Editing a nanobody against the rRNA biogenesis protein Rrp5

The nanobody covers a largely helical patch of Rrp5, where acidic and basic side chains surround a hydrophobic stretch beside a short loop. All structures and binding outcomes here are computational estimates, and none has been measured.

Target sequence: MSRIKLLLDVVNGMRSLADSLEIMANAMSDGDSIPKEKVSAQKGADTPSVTHEQLRELAVKLSREKKREEIKQLIEKYGVKNITAVAVSDLDAFYADLQQMEVE

Starting nanobody: QVQLQESGGGLVQAGGSLRLSCAVSGSISSIDFLDWYRQAPGKQRELVASLSRRGNTEYADSVKGRFTITRDNAKNTVYLQMNSLKPEDTAVYYCHAILAGPDFDVDYTEYWGQGTQVTVSS

The predicted pose of the binder on its target:
């Protein structure tokens, strides 16, 4: 195996890392202010991330199915005032908790 | 304030088709759920079809494969396409809307249309 090929493989790896850092830096520059635009909504998540819209849809559906008290307790558990206030990092967990309220 | 007005009901022979329309007097794109209910004489009102703002649909088992709910945001209208109609489908059909608002925690507002009669003759 040629030393030149091994070196080129390392260079390619460093370029991939640099590209990732550049994407990160651009996202930070665009959303640097305290109130952020929608620019940081770009994530290359490979598995589906739950959105606020998905969360809201299931929560409204469950409220129609007389699960109001359970949803209220869940909102209190996460320390938020309403579904829109659920932190992005909590979306998947909140959605899973809502799914547990559905009865088979 | 949302107002809903149904149209398209009538008499149809079994096996026939009918399309119901519901005109919405607000922005249809802001409504969280758009539904069709029906009520036959002497029976409770039952959900027939539901369409979420995200486009997810649900149907009563008795109508799956025969009925389709759709909407046209440009016309502010929701439709119920009813195929392979049976005498059991005879009822007053109601358009229904759920508006939860941006501060939704558990409460929502419901809006109902006046209903349109569908009669399926054998």

Numbering runs sequentially along each chain, with no antibody scheme. Edits are always to the binder, and each mutant is built on and compared with the current lead, initially the starting nanobody.

The first mutant changes S to K at position 52 and R to N at position 53 in CDR2, and F to I at position 104 in CDR3. It is predicted to bind far more weakly. In the lead, S52 hydrogen-bonds to target E57, R53 forms a salt bridge with target E53, and F104 rests against target A59, V60, S63 and I83 while pairing backbones with I83. The mutant has no reliable pose, so any of these sites could be responsible.

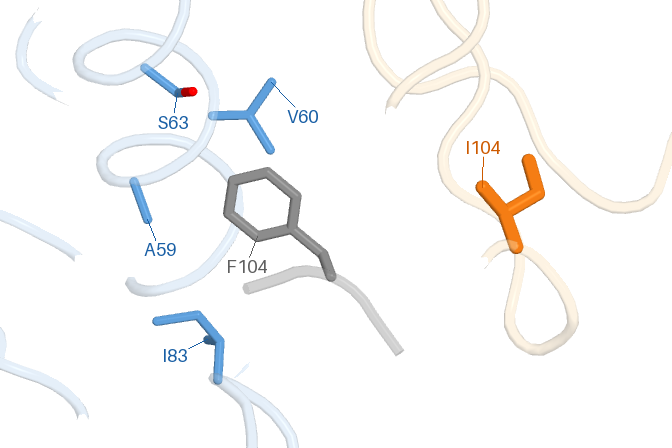
F to I at position 104, overlaid on the lead's pose near target A59, V60, S63 and I83, with the old side chain gray, the new one orange and target residues blue. Throughout, dashed lines are the polar contacts of just the one model drawn; the text counts only contacts that most of the models share.

Changing S to R at position 52 and V to A at position 106 in CDR3 is predicted to diminish binding. V106 lies against target R68, I71 and K72, with its backbone bonded to target S63. The new binding mode is uncertain, but both long, basic replacements for S52 accompany losses, suggesting that its small hydroxyl group suits the space beside target E57.

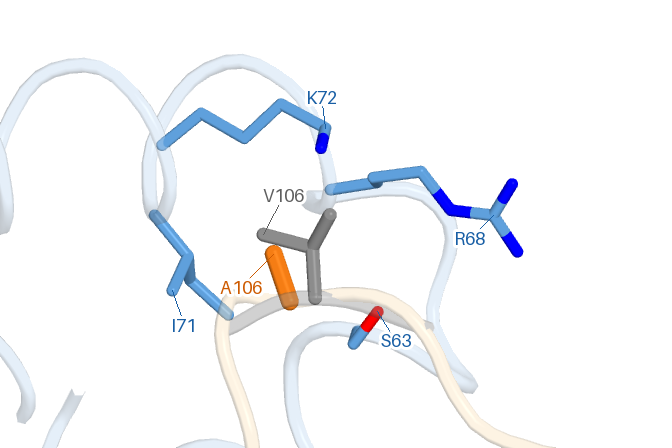
V to A at position 106, near target S63, R68, I71 and K72.

With D to Y at position 35 in CDR1, S to D at position 50 in CDR2 and G to S at position 101 in CDR3, the mutant underperforms in silico. D35 makes a salt bridge with target R64, S50 grazes that arginine, and G101's backbone bonds to target R56. Tyrosine cannot supply D35's charge, though without a dependable pose that explanation is tentative.

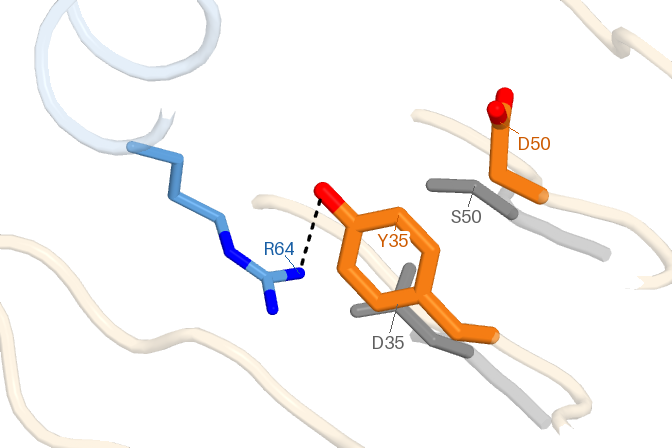
D to Y at position 35 and S to D at position 50, beside target R64.

Next come H to P at position 96 and Y to L at position 108, both in CDR3. The modelled interaction gets much weaker. H96 only brushes target R64, whereas Y108 presses against target S63 and R64. No clear pose emerges. Proline may distort the base of the loop, and leucine lacks a flat ring to lay against arginine.

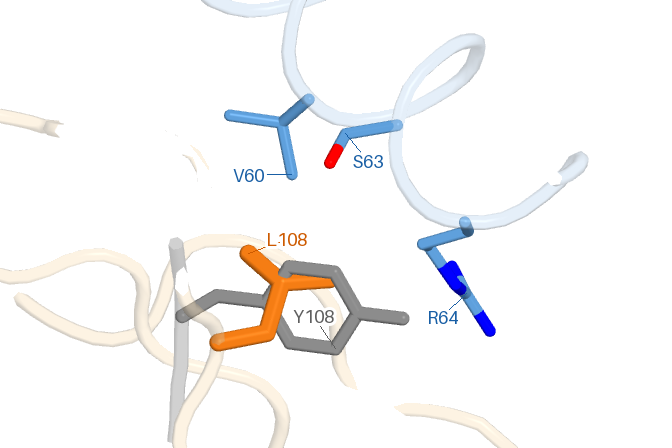
Y to L at position 108, overlaid on the lead's pose near target V60, S63 and R64.

Combining D to G at position 32 in CDR1 with F to M at position 104 is predicted to diminish binding sharply. Glycine removes the charge that pairs with target R56, and flexible methionine replaces a rigid ring on the hydrophobic patch. Either could matter, as the mutant cannot be placed with confidence.

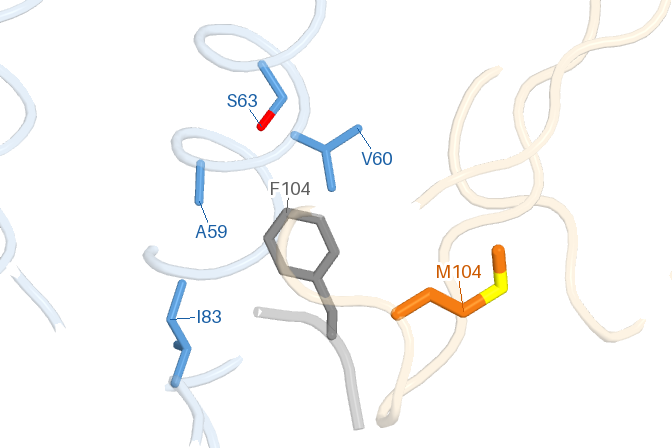
F to M at position 104, near target A59, V60, S63 and I83.

The next mutant has F to L at position 33 in CDR1, F to I at position 104 and Y to D at position 108. It is predicted to bind more weakly. L33 keeps phenylalanine's contacts with target V60, K61 and R64. I104 reaches target R56, A59 and I83 but gives up V60, S63 and the backbone pairing, while D108 finds no lasting partner. Binder P102, D105 and V106 also lose contacts, suggesting that CDR3 loosens without its rings, despite gains elsewhere around target V60 and R64.

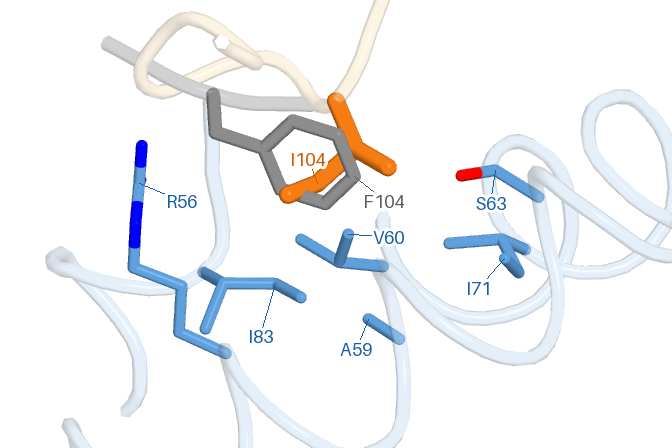
F to I at position 104, near target R56, A59, V60, S63, I71 and I83.

Changing R to K at position 53 and D to G at position 107 in CDR3 makes the modelled interaction weaker. K53 loses the salt bridge to target E53 yet stays near the like-charged target R56, so it probably keeps the repulsion without the reward. G107 cannot make aspartate's bridge to target R68, and binder D105 leaves target N82.

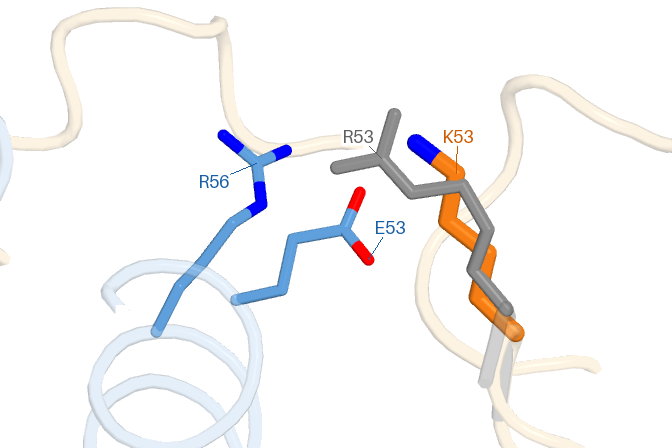
R to K at position 53, beside target E53 and R56.

A mutant with F to Y at position 33, plus R to G at position 54 and E to D at position 58 in CDR2, performs about the same in silico. Y33 adds a hydrogen bond to the backbone of target E57 and still lies against V60 and R64. G54 gives up arginine's packing on target E53, Q54 and E57 and its bridge to E57, and the shorter D58 loses the bridge to target K61. Either those bridges contribute little or the gains offset them. The lead is unchanged.

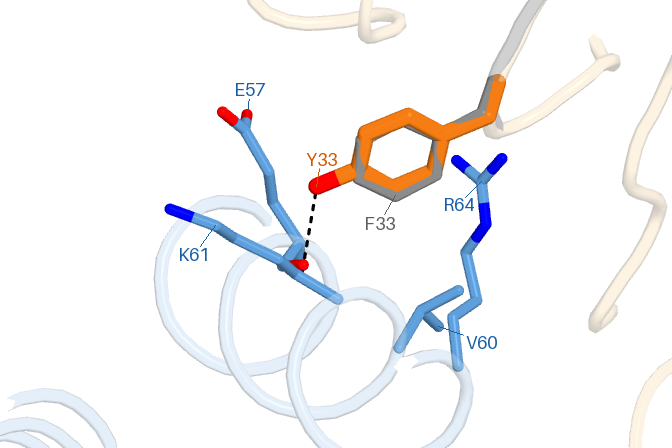
F to Y at position 33, with the old binder overlaid on the new pose, near target E57, V60, K61 and R64.

Together, S to N at position 30 in CDR1, P to Y at position 102 in CDR3 and V to G at position 106 are predicted to boost binding. N30 merely grazes target D9. Y102 keeps the backbone bond to target T84 and adds packing against it. G106 sheds valine's packing but retains the bond to target S63. Meanwhile binder A100 meets target V60, F104 reaches target I71, and D107 gains a bridge to target K72. Removing valine may let its neighbours settle closer, although no edit is isolated. This mutant becomes the current lead.

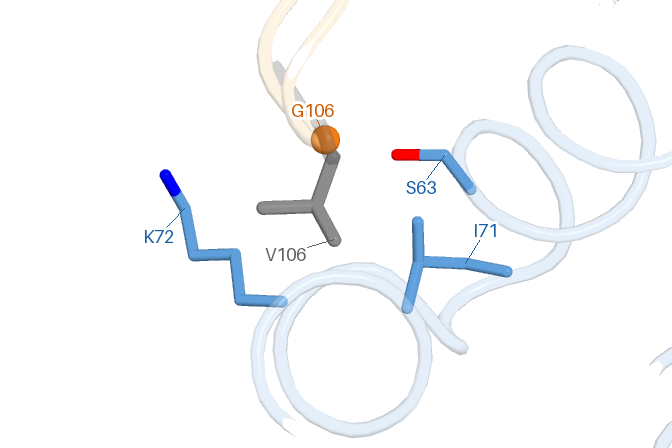
V to G at position 106, with the old binder overlaid on the new pose, near target S63, I71 and K72.

Within CDR3, A to D at position 100, G to L at position 101 and F to V at position 104 give a mutant predicted to bind far more weakly. No trustworthy pose is found. Plausibly, aspartate puts a charge against hydrophobic target V60, leucine crowds the backbone bond to target R56, and valine is too small to span the patch from target A59 to I71 and I83.

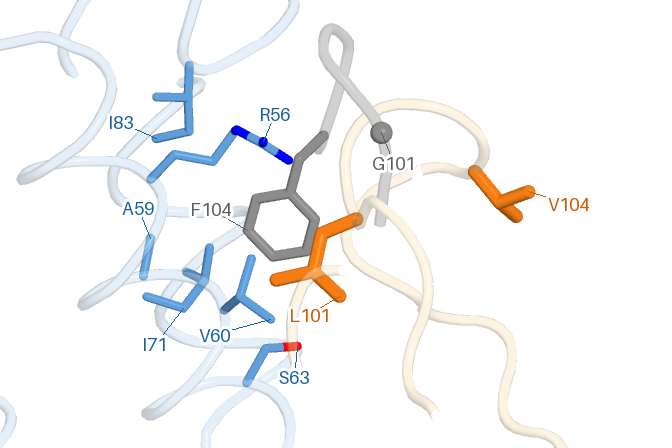
F to V at position 104 and G to L at position 101, overlaid on the lead's pose near target R56, A59, V60, I71 and I83.

The combination of S to T at position 27 in CDR1, S to K at position 50 and D to E at position 107 underperforms in silico. Position 27 stays clear of the target, K50 gains a salt bridge with target E65, and E107 keeps the bridges to target R68 and K72 while adding packing on K72. These contacts look favorable and do not explain the loss.

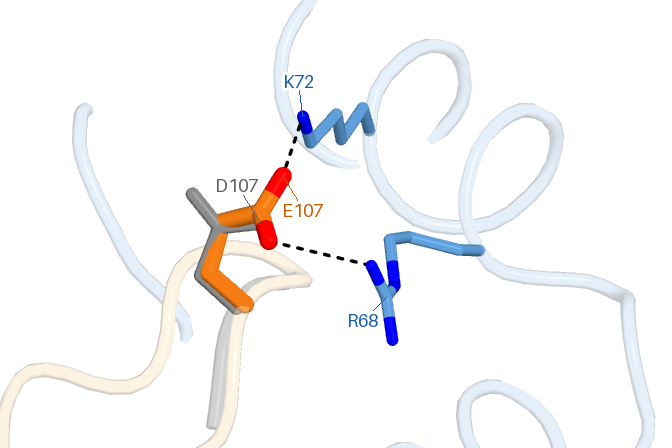
D to E at position 107, with the old binder overlaid on the new pose, beside target R68 and K72.

Pairing S to T at position 27 with F to Y at position 33 leaves predicted binding essentially unchanged. T27 again has no steady partner. Y33 bonds to the backbone of target E57, but its ring leaves target R64, and binder Y102 stops packing on target T84. Gains and losses may cancel, and neither edit is kept.

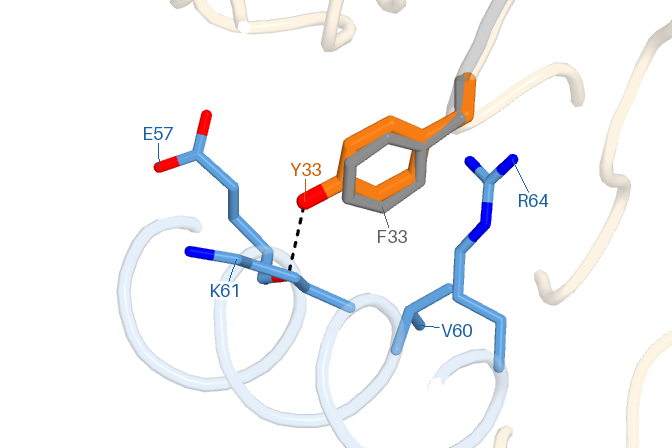
F to Y at position 33, with the old binder overlaid on the new pose, near target E57, V60, K61 and R64.

With G to P at position 26 in CDR1, and Y to F at position 102 and D to P at position 103 in CDR3, the modelled interaction gets weaker. Position 26 remains off the interface. P103 gains packing on target N82, but F102 loses its hold on target T84, and binder F104 leaves target S63 and I71. The lost T84 bond involves the backbone, so a reshaped loop may matter more than the missing hydroxyl.

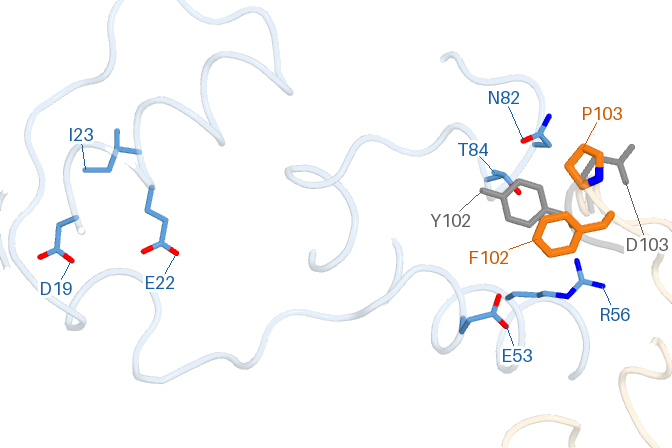
Y to F at position 102 and D to P at position 103, with nearby target residues including R56, N82 and T84.

Changing H to R at position 96 and Y to H at position 102 is predicted to diminish binding. H102 preserves tyrosine's contacts with target T84. R96, however, brings a positive charge near target R64, which loses its hydrogen bond with binder framework residue Y37 and its packing with binder I98, though it gains a bond to binder S50. Binder E58 also ends up near the like-charged target E65. Disruption around R64 seems the likelier cause.

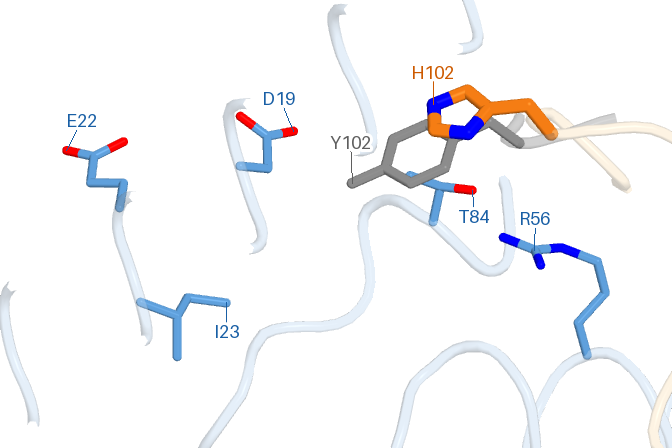
Y to H at position 102, with nearby target residues including R56 and T84.

A mutant carrying F to Y at position 33 and D to K at position 103 outperforms the lead in silico. Y33 bonds to the backbone of target E57 while keeping target V60, K61 and R64. K103 packs against target N82, which aspartate only skimmed. Binder G101 loses its bond to target R56, and F104 its packing on target I83. Since Y33 appears earlier without net benefit, lysine may make the difference, but it is never tested alone. Both edits enter the current lead.

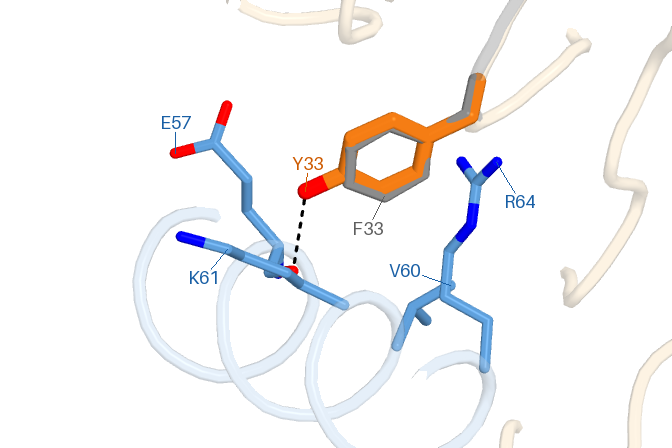
F to Y at position 33, with the old binder overlaid on the new pose, near target E57, V60, K61 and R64.

Changing D to E at position 32, H to Y at position 96 and F to Y at position 104 is predicted to diminish binding greatly. E32 packs more widely and bridges to target R56, which D32 only skims in this lead, but it also approaches the negative target E53. Y96, like histidine, hardly meets target R64. Y104 hydrogen-bonds to target S63 but loses I71. Despite some gains elsewhere, binder Y37, G106 and D107 lose their links to target R64, S63 and R68, respectively. The added hydroxyl may unseat CDR3.

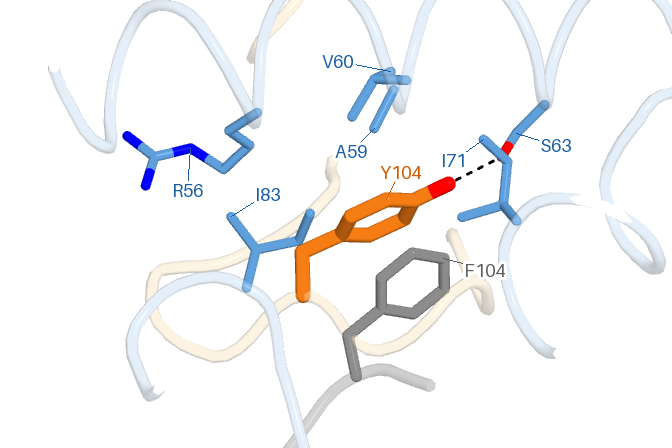
F to Y at position 104, near target R56, A59, V60, S63, I71 and I83.

With Y to G at position 33 and Y to Q at position 102, the modelled interaction gets far weaker. G33 loses all of tyrosine's contacts along the target helix, and Q102 keeps only the backbone bond to target T84. Binder A100 and F104 also leave target V60 and I71, respectively, suggesting that the removed rings help seat their neighbours.

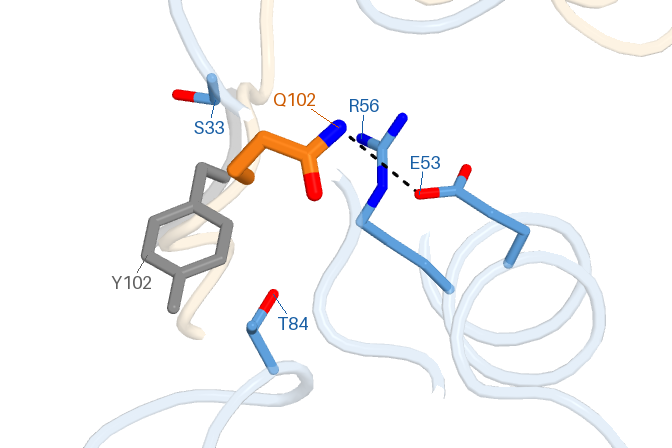
Y to Q at position 102, with the old binder overlaid on the new pose, near target E53, R56 and T84.

The mutant with D to W at position 35, S to W at position 50 and R to K at position 54 is predicted to bind much more weakly. Its pose is unresolved. Lysine retains the positive charge near target E57, so suspicion falls more on the tryptophans, which remove D35's salt bridge and probably crowd target R64.

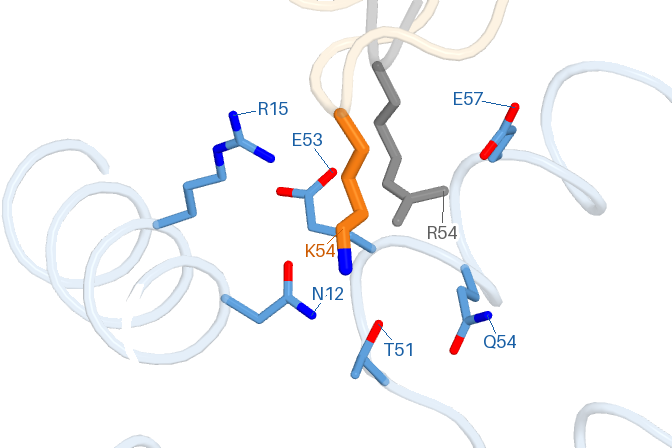
R to K at position 54, with nearby target residues including E53, Q54 and E57.

Changing R to L at position 54 and I to V at position 98 in CDR3 is predicted to boost binding. L54 drops the salt bridge but still lies against target E53, Q54 and E57, whose side-chain carbons can accommodate a hydrophobic neighbour. V98 keeps isoleucine's contact with target R64, and binder F104 regains packing on target I83. The credit cannot be divided, but as the earlier glycine also suggests, position 54 seems not to need a charge. Both edits are kept.

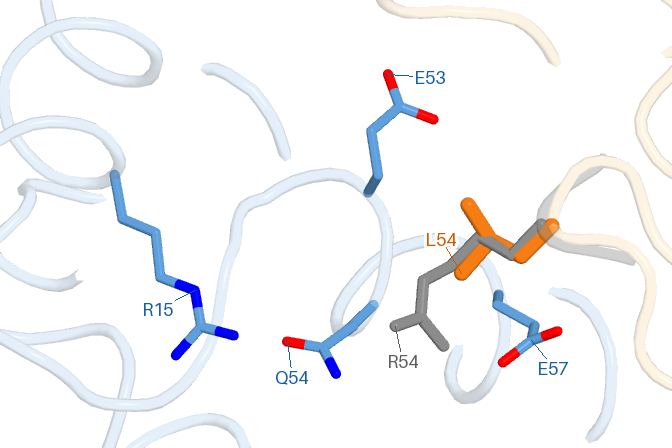
R to L at position 54, near target R15, E53, Q54 and E57.

This lead is the best design overall, predicted to bind far more tightly than the start. It carries N30, Y33, L54, V98, Y102, K103 and G106. In its confidently modelled interface, Y102 packs against target N26 and K103 forms a salt bridge with target D30, a possible reason that lysine suits this position.

Final nanobody: QVQLQESGGGLVQAGGSLRLSCAVSGSISNIDYLDWYRQAPGKQRELVASLSRLGNTEYADSVKGRFTITRDNAKNTVYLQMNSLKPEDTAVYYCHAVLAGYKFDGDYTEYWGQGTQVTVSS

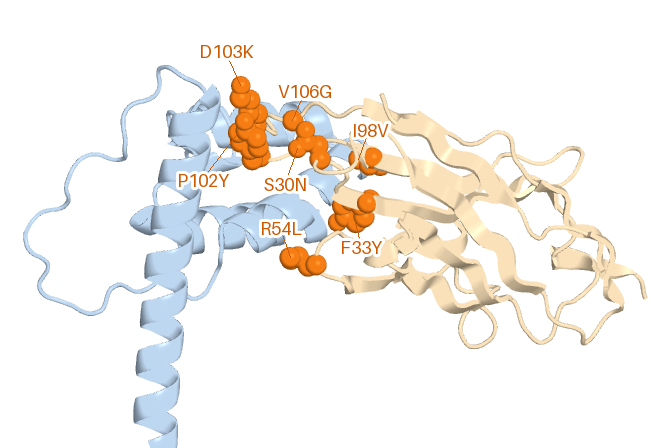
The whole final complex, with the target pale blue, the binder pale orange and side chains that differ from the start as orange spheres.

The predictions favor a binder that covers the target's hydrophobic patch with rings and matches the charges around it, although the combined edits make each preference an inference. Phenylalanine at binder position 104 spans target A59, V60, I71 and I83, and every mutant replacing it is predicted to bind more weakly. Position 33 favors an aromatic side chain over target V60, K61 and R64, position 108 a tyrosine against target S63 and R64, and position 102 a tyrosine near target N26 and T84. Small residues at 100, 101 and 106 appear to let CDR3 sit close.

Around this core, the models favor acidic binder residues at 32, 35 and 107, facing target R56, R64 and the R68 and K72 pair, respectively. They also favor arginine at 53 for target E53, lysine at 103 for target D30, a small hydroxyl at 52 for target E57, and leucine's packing at 54. The changes to avoid, on these predictions, are bulk or positive charge crowding target R64 from positions 35, 50 and 96, long basic side chains at 52, and substitutions that disturb CDR3's backbone bonds to target S63, I83 and T84.